The surface this nanobody covers is a largely nonpolar patch of helices and loops, lined with alanine, leucine and aromatic side chains and offering exposed backbone for hydrogen bonds. It belongs to a nuclear transport factor 2 family protein from Chitinophagaceae.

Target sequence: MMNIETASAFVGQRIDAFNAHNLEQILDHYADDIEFYSPFIPLLKFNEEGVIRGKPGLRAYFEAGLAAYPELRFTLQQYYTGINTVVISYTSVNGRSAAETFQLNGQGKAVRVYCNYFPAIPVT

Starting nanobody: QVQLQESGGGLVQAGGSLRLSCAASGSIRNINSTGWYRQAPGKQRELVAAIYSDGSIRYANSVKGRFTISRDNAANTVYLQMNSLKPEDTAVYYCNVYQKDRDGGIAAYWGQGTQVTVSS

Co-folded model of the target and the binder:
């Protein structure tokens, strides 16, 4: 079970890392065996499956995302804690609301992430 | 509509050099970034180098000091000079452009890729 202070730090530090456009600080939140799911992956035409496996691929995807959105700035709305999980709700790019579910390992690193958006991002 | 065409790939011995070109044509607008990615068999696509709209440049750590990205705005062409090539640089190299669309969103464009093979 993740404590509230660890969850708060994870949420705040991840938002701050993205808003600083600091790729290394962003990637420090993820485990080497990460599986990352997002409809932005096919939207940016990075791959068709919509999933990135492993940190080298995630680095490339986040670099593409920061390149696509050079003015990216996230605003935290709320976060929710669960069993080894955190859901982060925030204002994302283009005015979309995001809800990202993070499954964390014993070291507090994300091993599985599901990204959800409103309005929906069309995927085919 | 933007079309990207890579050229300059091929077979080269380790230690050699290649220069890739990516010519852009069509409805070129406010480009947020342009760059090169690569994908080796069985691996995920990775960034090689990018130029952002503010003129800043980013390189992957694995190519820093060996590869140089540049562009010719008059020709709408971006280049990748690859020196001191290693077998692990073997991959399909893809050119990429992210530009603003008219609704404030992002349009993504990718070339079809050019093969680079570095023999030992």
């Amino acid at each position: 079970m993740m404590n509230i202070e660890t969850a708060s730090a994870f949420v705040g530090q991840r938002i701050d890392a993205f808003n600083a456009h600091n790729l290394e600080q962003i990637l420090d939140h993820y485990a080497d065996d990460i599986e990352f799911y997002s409809p932005f992956i096919p939207l940016l035409k990075f791959n068709e499956e919509g999933v990135i496996r492993g940190k080298p691929g995630l680095r490339a995807y986040f670099e593409a995302g920061l390149a696509a959105y050079p003015e990216l700035r996230f605003t935290l709305q709320q976060y929710y804690t669960g069993i080894n999980t955190v859901v982060i709700s925030y204002t994302s790019v283009n005015g979309r609301s995001a809800a990202e579910t993070f499954q964390l390992n014993g070291q507090g690193k994300a091993v599985r992430v599901y990204c959800n958006y409103f309005p929906a991002i069309p995927v085919t | 509509q933007v079309q990207l065409q890579e050229s300059g790939g091929g077979l080269v011995q380790a230690g050699g050099s290649l220069r890739l070109s990516c010519a852009a044509s069509g409805s070129i607008r406010n480009i947020n970034s342009t760059g090169w990615y690569r994908q080796a068999p069985g691996k995920q696509r990775e960034l090689v180098a990018a130029i952002y709209s503010d003129g800043s440049i980013r390189y992957a750590n694995s190519v820093k000091g060996r590869f140089t990205i540049s562009r010719d705005n008059a020709a709408n062409t971006v280049y990748l000079q690859m020196n001191s090539l290693k077998p692990e640089d073997t991959a399909v190299y893809y050119c990429n452009v992210y530009q603003k669309d008219r609704d404030g969103g992002i349009a993504a464009y990718w070339g079809q890729g050019t093969q680079v093979t570095v023999s030992s």

All structures and binding effects described here are computed, and none is measured. Residues are numbered sequentially along each chain, not by an antibody scheme. Every replacement is in the binder, and each variant is compared with the template, the best design up to that point.

What does Y98F, in CDR3, do to the starting design?

Result: The variant is favored by the calculation and becomes the template. The binder's Y98 packs against target L44, A64, A67 and A68 and hydrogen bonds to the backbone of L44. Phenylalanine gives up that bond but keeps the packing. In such nonpolar surroundings, the hydroxyl may cost more to bury than its bond repays.

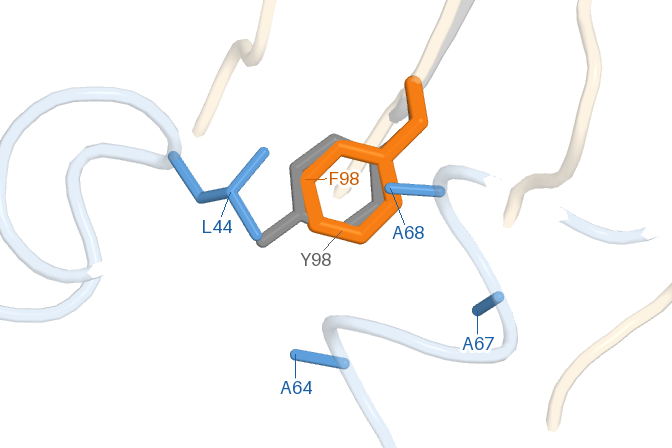
Y98F beside target L44, A64, A67 and A68, with the old side chain gray, the new one orange and target residues blue. The close-ups each come from a single predicted structure, whose polar contacts are dashed; a bond that most other predictions lack is treated as absent in the text.

How does the design fare with S33A in CDR1 and A108K in CDR3?

Result: It is expected to be a much weaker binder, and the template stands. No reliable binding arrangement emerges. In the template, S33 hydrogen bonds to the backbone of target A67, while A108 lies against target L44 and K45. Alanine removes a hydroxyl, and lysine brings bulk and positive charge next to a target lysine. Either could be responsible.

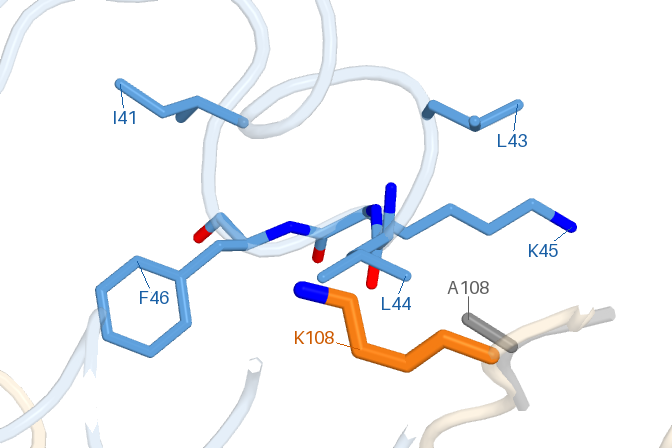
A108K near target I41, L43, L44, K45 and F46, with the variant laid onto the earlier design's pose.

What follows from F98L and I106T, both in CDR3?

Result: The calculation strongly disfavors the pair, so neither is kept. This variant cannot be placed on the target with confidence. Leucine removes the ring that covers target L44, A64, A67 and A68, and threonine adds polarity where the binder's I106 meets target A68 and Y69. Both plausibly erode nonpolar packing.

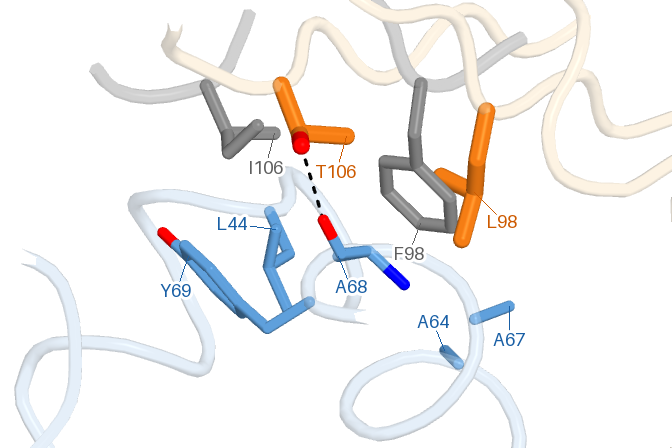
F98L and I106T with target L44, A64, A67, A68 and Y69.

What happens with Y52F and R58G in CDR2?

Result: Together they are expected to hurt badly, and both are dropped. In the template, Y52 rests on target A67 and R58 forms a salt bridge with target E63. The variant's position on the target is uncertain. Glycine cannot make that bridge and may loosen the binder's backbone, but its effect cannot be separated from the loss of the tyrosine hydroxyl.

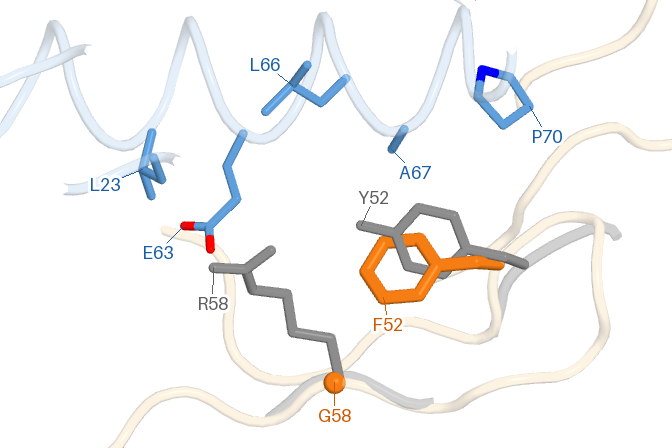
Y52F and R58G near target L23, E63, L66, A67 and P70, with the variant laid onto the earlier design's pose.

How do the neighboring CDR1 replacements S33T and T34R compare with the template?

Result: A far weaker binder is expected, and the template is unchanged. The binder's T33 still touches target A67 but lacks serine's hydrogen bond to its backbone. Binder position 34 makes no lasting target contact as either residue. Threonine's extra methyl may fit poorly, or arginine may disturb the nanobody itself.

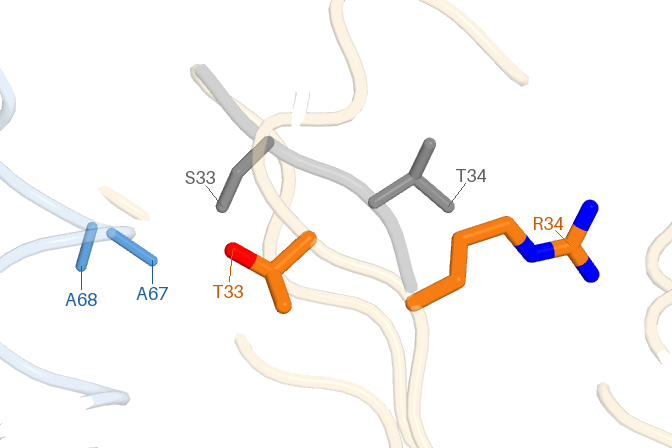
S33T and T34R with target A67 and A68.

What does F98M do on its own?

Result: It is heavily disfavored by the calculation, so F98 stays. Methionine reaches the same target residues, L44, A64, A67 and A68, so the contacts alone do not explain the drop. A flat, rigid ring probably fills this space better than a flexible chain.

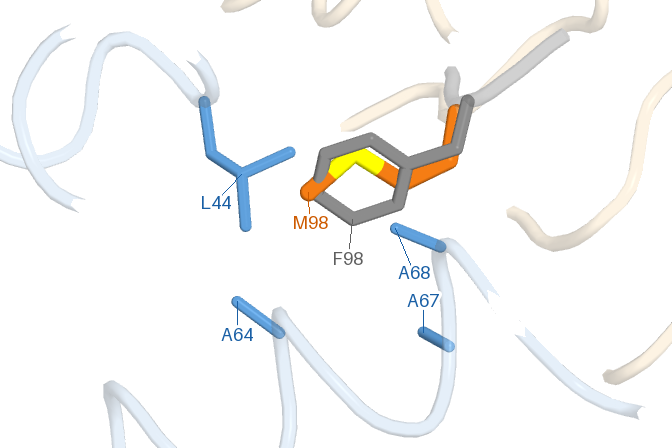
F98M with target L44, A64, A67 and A68.

What is the effect of G105D and I106V in CDR3?

Result: The pair is expected to help, and both enter the template. Where the binder's G105 only grazes target N94, aspartate hydrogen bonds to it and forms a salt bridge with target R96. Valine keeps isoleucine's packing on target A68 and Y69 and also meets L44. The binder's D103 gains a backbone hydrogen bond to target N94. The new polar contacts are a plausible cause, though valine may contribute.

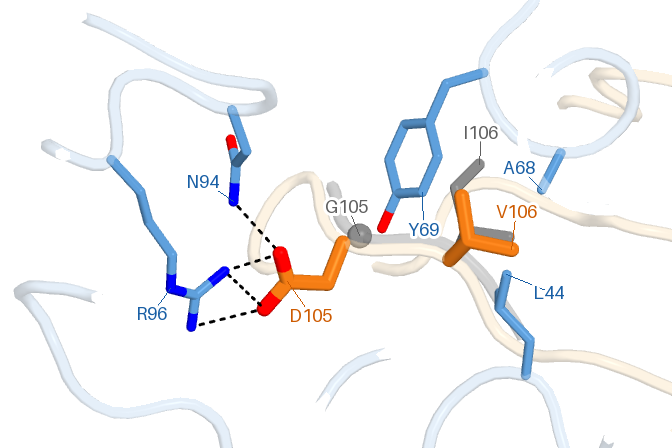
G105D and I106V with target L44, A68, Y69, N94 and R96.

Where do S53V in CDR2 and G104P in CDR3 take the design?

Result: The calculation disfavors them by a wide margin, and neither carries forward. Valine loses serine's faint contact with target P70. Proline packs on target N94, which glycine only brushes, and makes a backbone hydrogen bond to it. Binder Y37 and R58 gain packing on target F46 and E63, respectively. However, binder D103 and A108 lose their backbone bonds to target N94 and K45, and V106 leaves target L44. Proline's rigidity may distort the loop, although valine could share the blame.

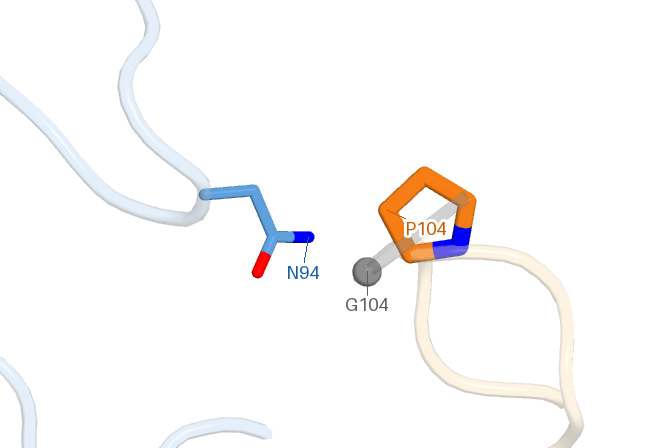
G104P, one of the two replacements, beside target N94.

What about R58M alone, in CDR2?

Result: This variant is expected to be a weaker binder, and R58 is retained. In the current template, arginine only skims target L23, E63 and L66, while methionine makes no steady contact. A positive charge near target E63 may be useful even without a persistent salt bridge.

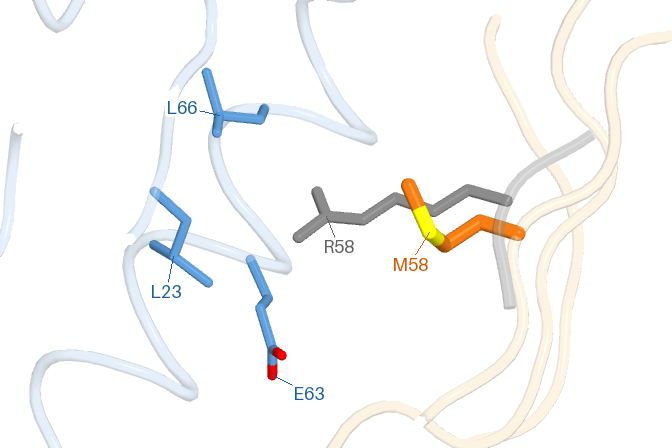
R58M near target L23, E63 and L66.

How does Y52F fare when paired with the reversion F98Y?

Result: The combination is disfavored by the calculation and set aside. The binder's F52 keeps tyrosine's contact with target A67 but loses P70. Y98 packs on the same target residues as phenylalanine, without regaining its original hydrogen bond. Binder A108 picks up packing on target K45. An unpaired, buried hydroxyl at 98 would fit the first variant's outcome, but Y52F may also carry a cost.

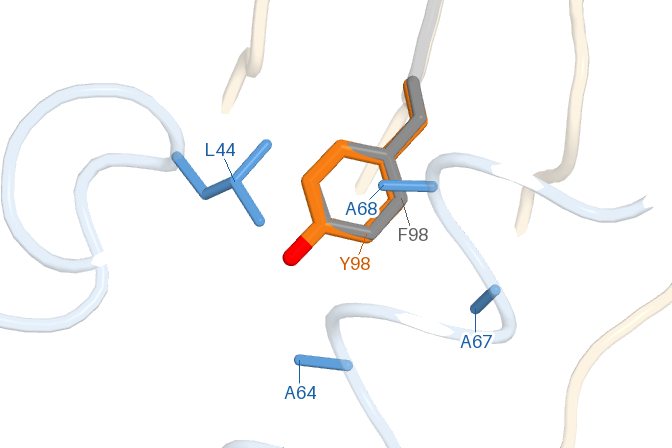
F98Y with target L44, A64, A67 and A68.

What comes of D103T and A107R in CDR3?

Result: A stronger binder is expected, and this variant becomes the template. Threonine preserves aspartate's backbone hydrogen bond to target N94. Arginine lightly touches target L43, P122 and T124, where alanine has no steady partner. The binder's V106 gains a backbone bond to target Y69 but loses packing on L44, and binder A108 loses its backbone bond to target K45. These mixed changes suggest a resettled loop without identifying which replacement helps.

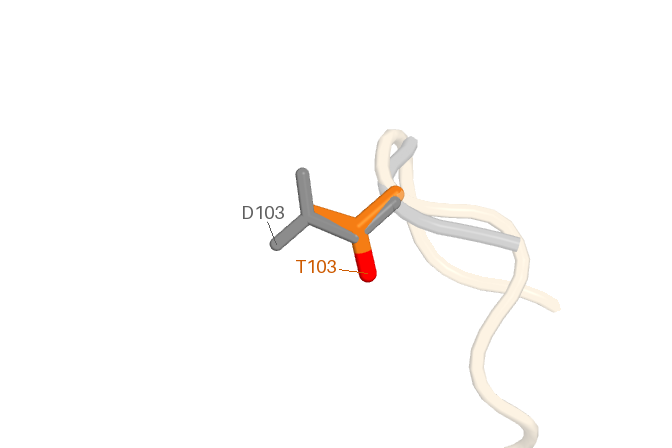
D103T, with no target residue close enough to be drawn.

What if CDR3 takes two leucines, T103L and G104L?

Result: They are expected to hurt considerably, so the template holds. The binder's L103 loses threonine's backbone bond to target N94, and L104 packs on target P122 in place of glycine's slight contact with N94. Binder V106 loses its bond to target Y69. There are gains, as binder D105 packs on target Y69 and N94 and binder W110 bonds to the backbone of target K45, but they apparently do not compensate for a disturbed loop.

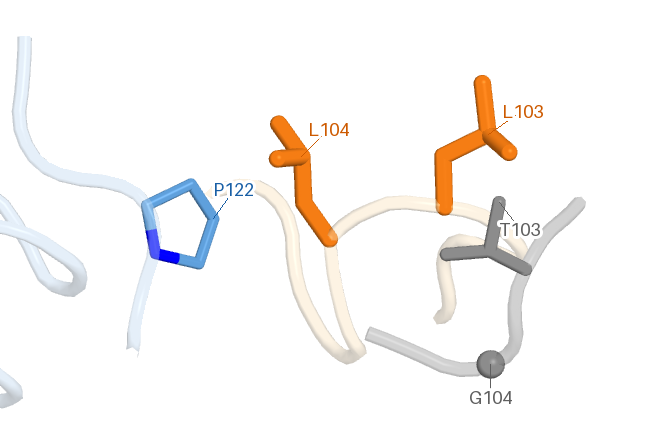
T103L and G104L near target P122, with the old binder laid onto the new pose.

How does the calculation treat S33T in CDR1 with G104N in CDR3?

Result: The pair is strongly disfavored and is not adopted. This time the binder's T33 keeps both the hydrogen bond and the packing with target A67, and N104 grazes target N94 just as glycine does. Only the packing of binder W110 on target K45 disappears, which hardly explains so large a drop. The loop may need glycine's backbone freedom, or position 33 may have little room for a branched side chain.

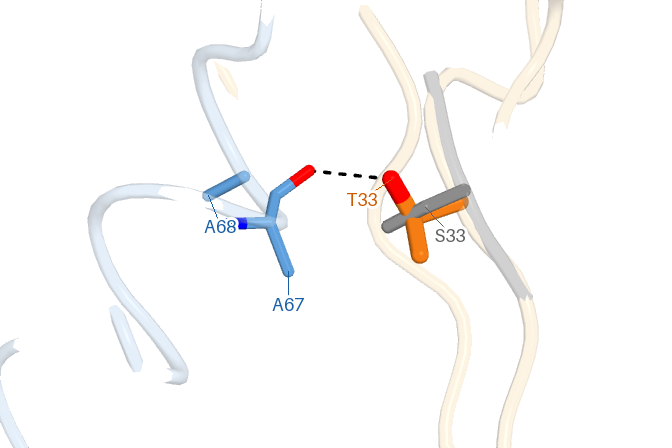
S33T with target A67 and A68.

What does lengthening a CDR3 acid with D105E do?

Result: Predicted binding is about the same, and the template keeps D105. Glutamate preserves the hydrogen bond to target N94 and the salt bridge with R96, and adds packing on target L43. Binder T103 and V106 lose their backbone bonds to target N94 and Y69, so gains and losses may cancel.

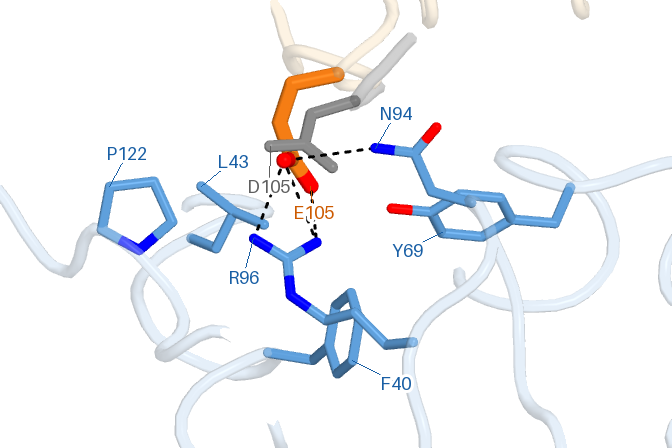
D105E among target F40, L43, Y69, N94, R96 and P122.

What happens with Y52M in CDR2 and A108P in CDR3?

Result: The calculation favors this variant, and both replacements are kept. Methionine covers target A67 and P70 as tyrosine does. Proline extends alanine's packing on target L44 to include K45. Binder L47 gains a backbone hydrogen bond to target E63 and R107 packs on target L43, while binder Y37 and W110 lose packing on target A64 and K45, respectively. Proline may steady the loop, but neither replacement is tested alone.

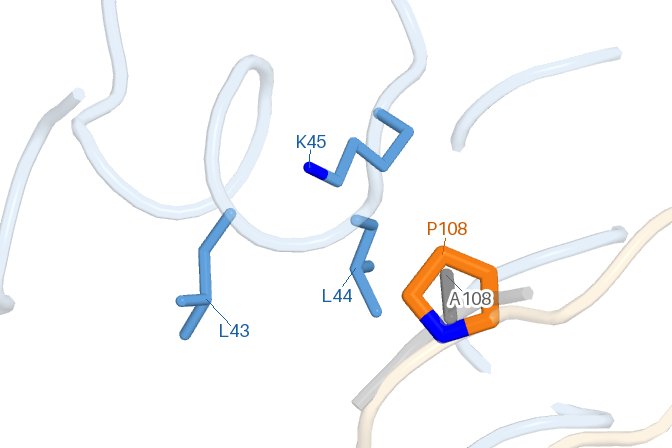
A108P with target L43, L44 and K45.

The best design overall carries Y52M, Y98F, D103T, G105D, I106V, A107R and A108P. It is expected to be a much stronger binder than the start, and its interface is modelled with confidence.

Final nanobody: QVQLQESGGGLVQAGGSLRLSCAASGSIRNINSTGWYRQAPGKQRELVAAIMSDGSIRYANSVKGRFTISRDNAANTVYLQMNSLKPEDTAVYYCNVFQKDRTGDVRPYWGQGTQVTVSS

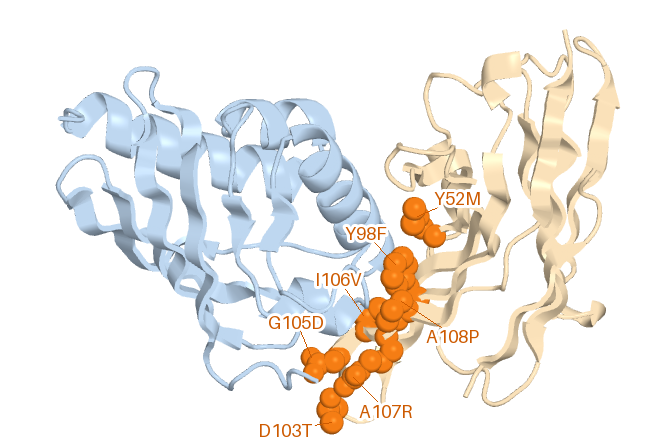
The whole final complex, with the target pale blue, the binder pale orange and side chains that differ from the start as orange spheres.

For this target, the predictions favor a nonpolar center edged by polar contacts. The clearest preference is phenylalanine at binder position 98, against target A64, A67 and A68, where tyrosine and methionine each do worse. Around it, the favored design places nonpolar side chains at 52 against target A67 and P70, at 106 against target A68 and Y69, and at 108 against target L44 and K45. Binder R107 rests on target L43, and framework residues Q44 and L47 meet target G57 and E63.

At the edges, the predictions favor an acid at binder position 105, aspartate or glutamate, facing target N94 and R96, and arginine over methionine at 58. Binder N32 and S33 hydrogen bond to the backbone of target A68 and A67. Every variant replacing binder S33 or G104 is strongly disfavored, as is the one with lysine at 108. Each also carries a second replacement, so these are changes to avoid as a precaution, with their individual effects unresolved.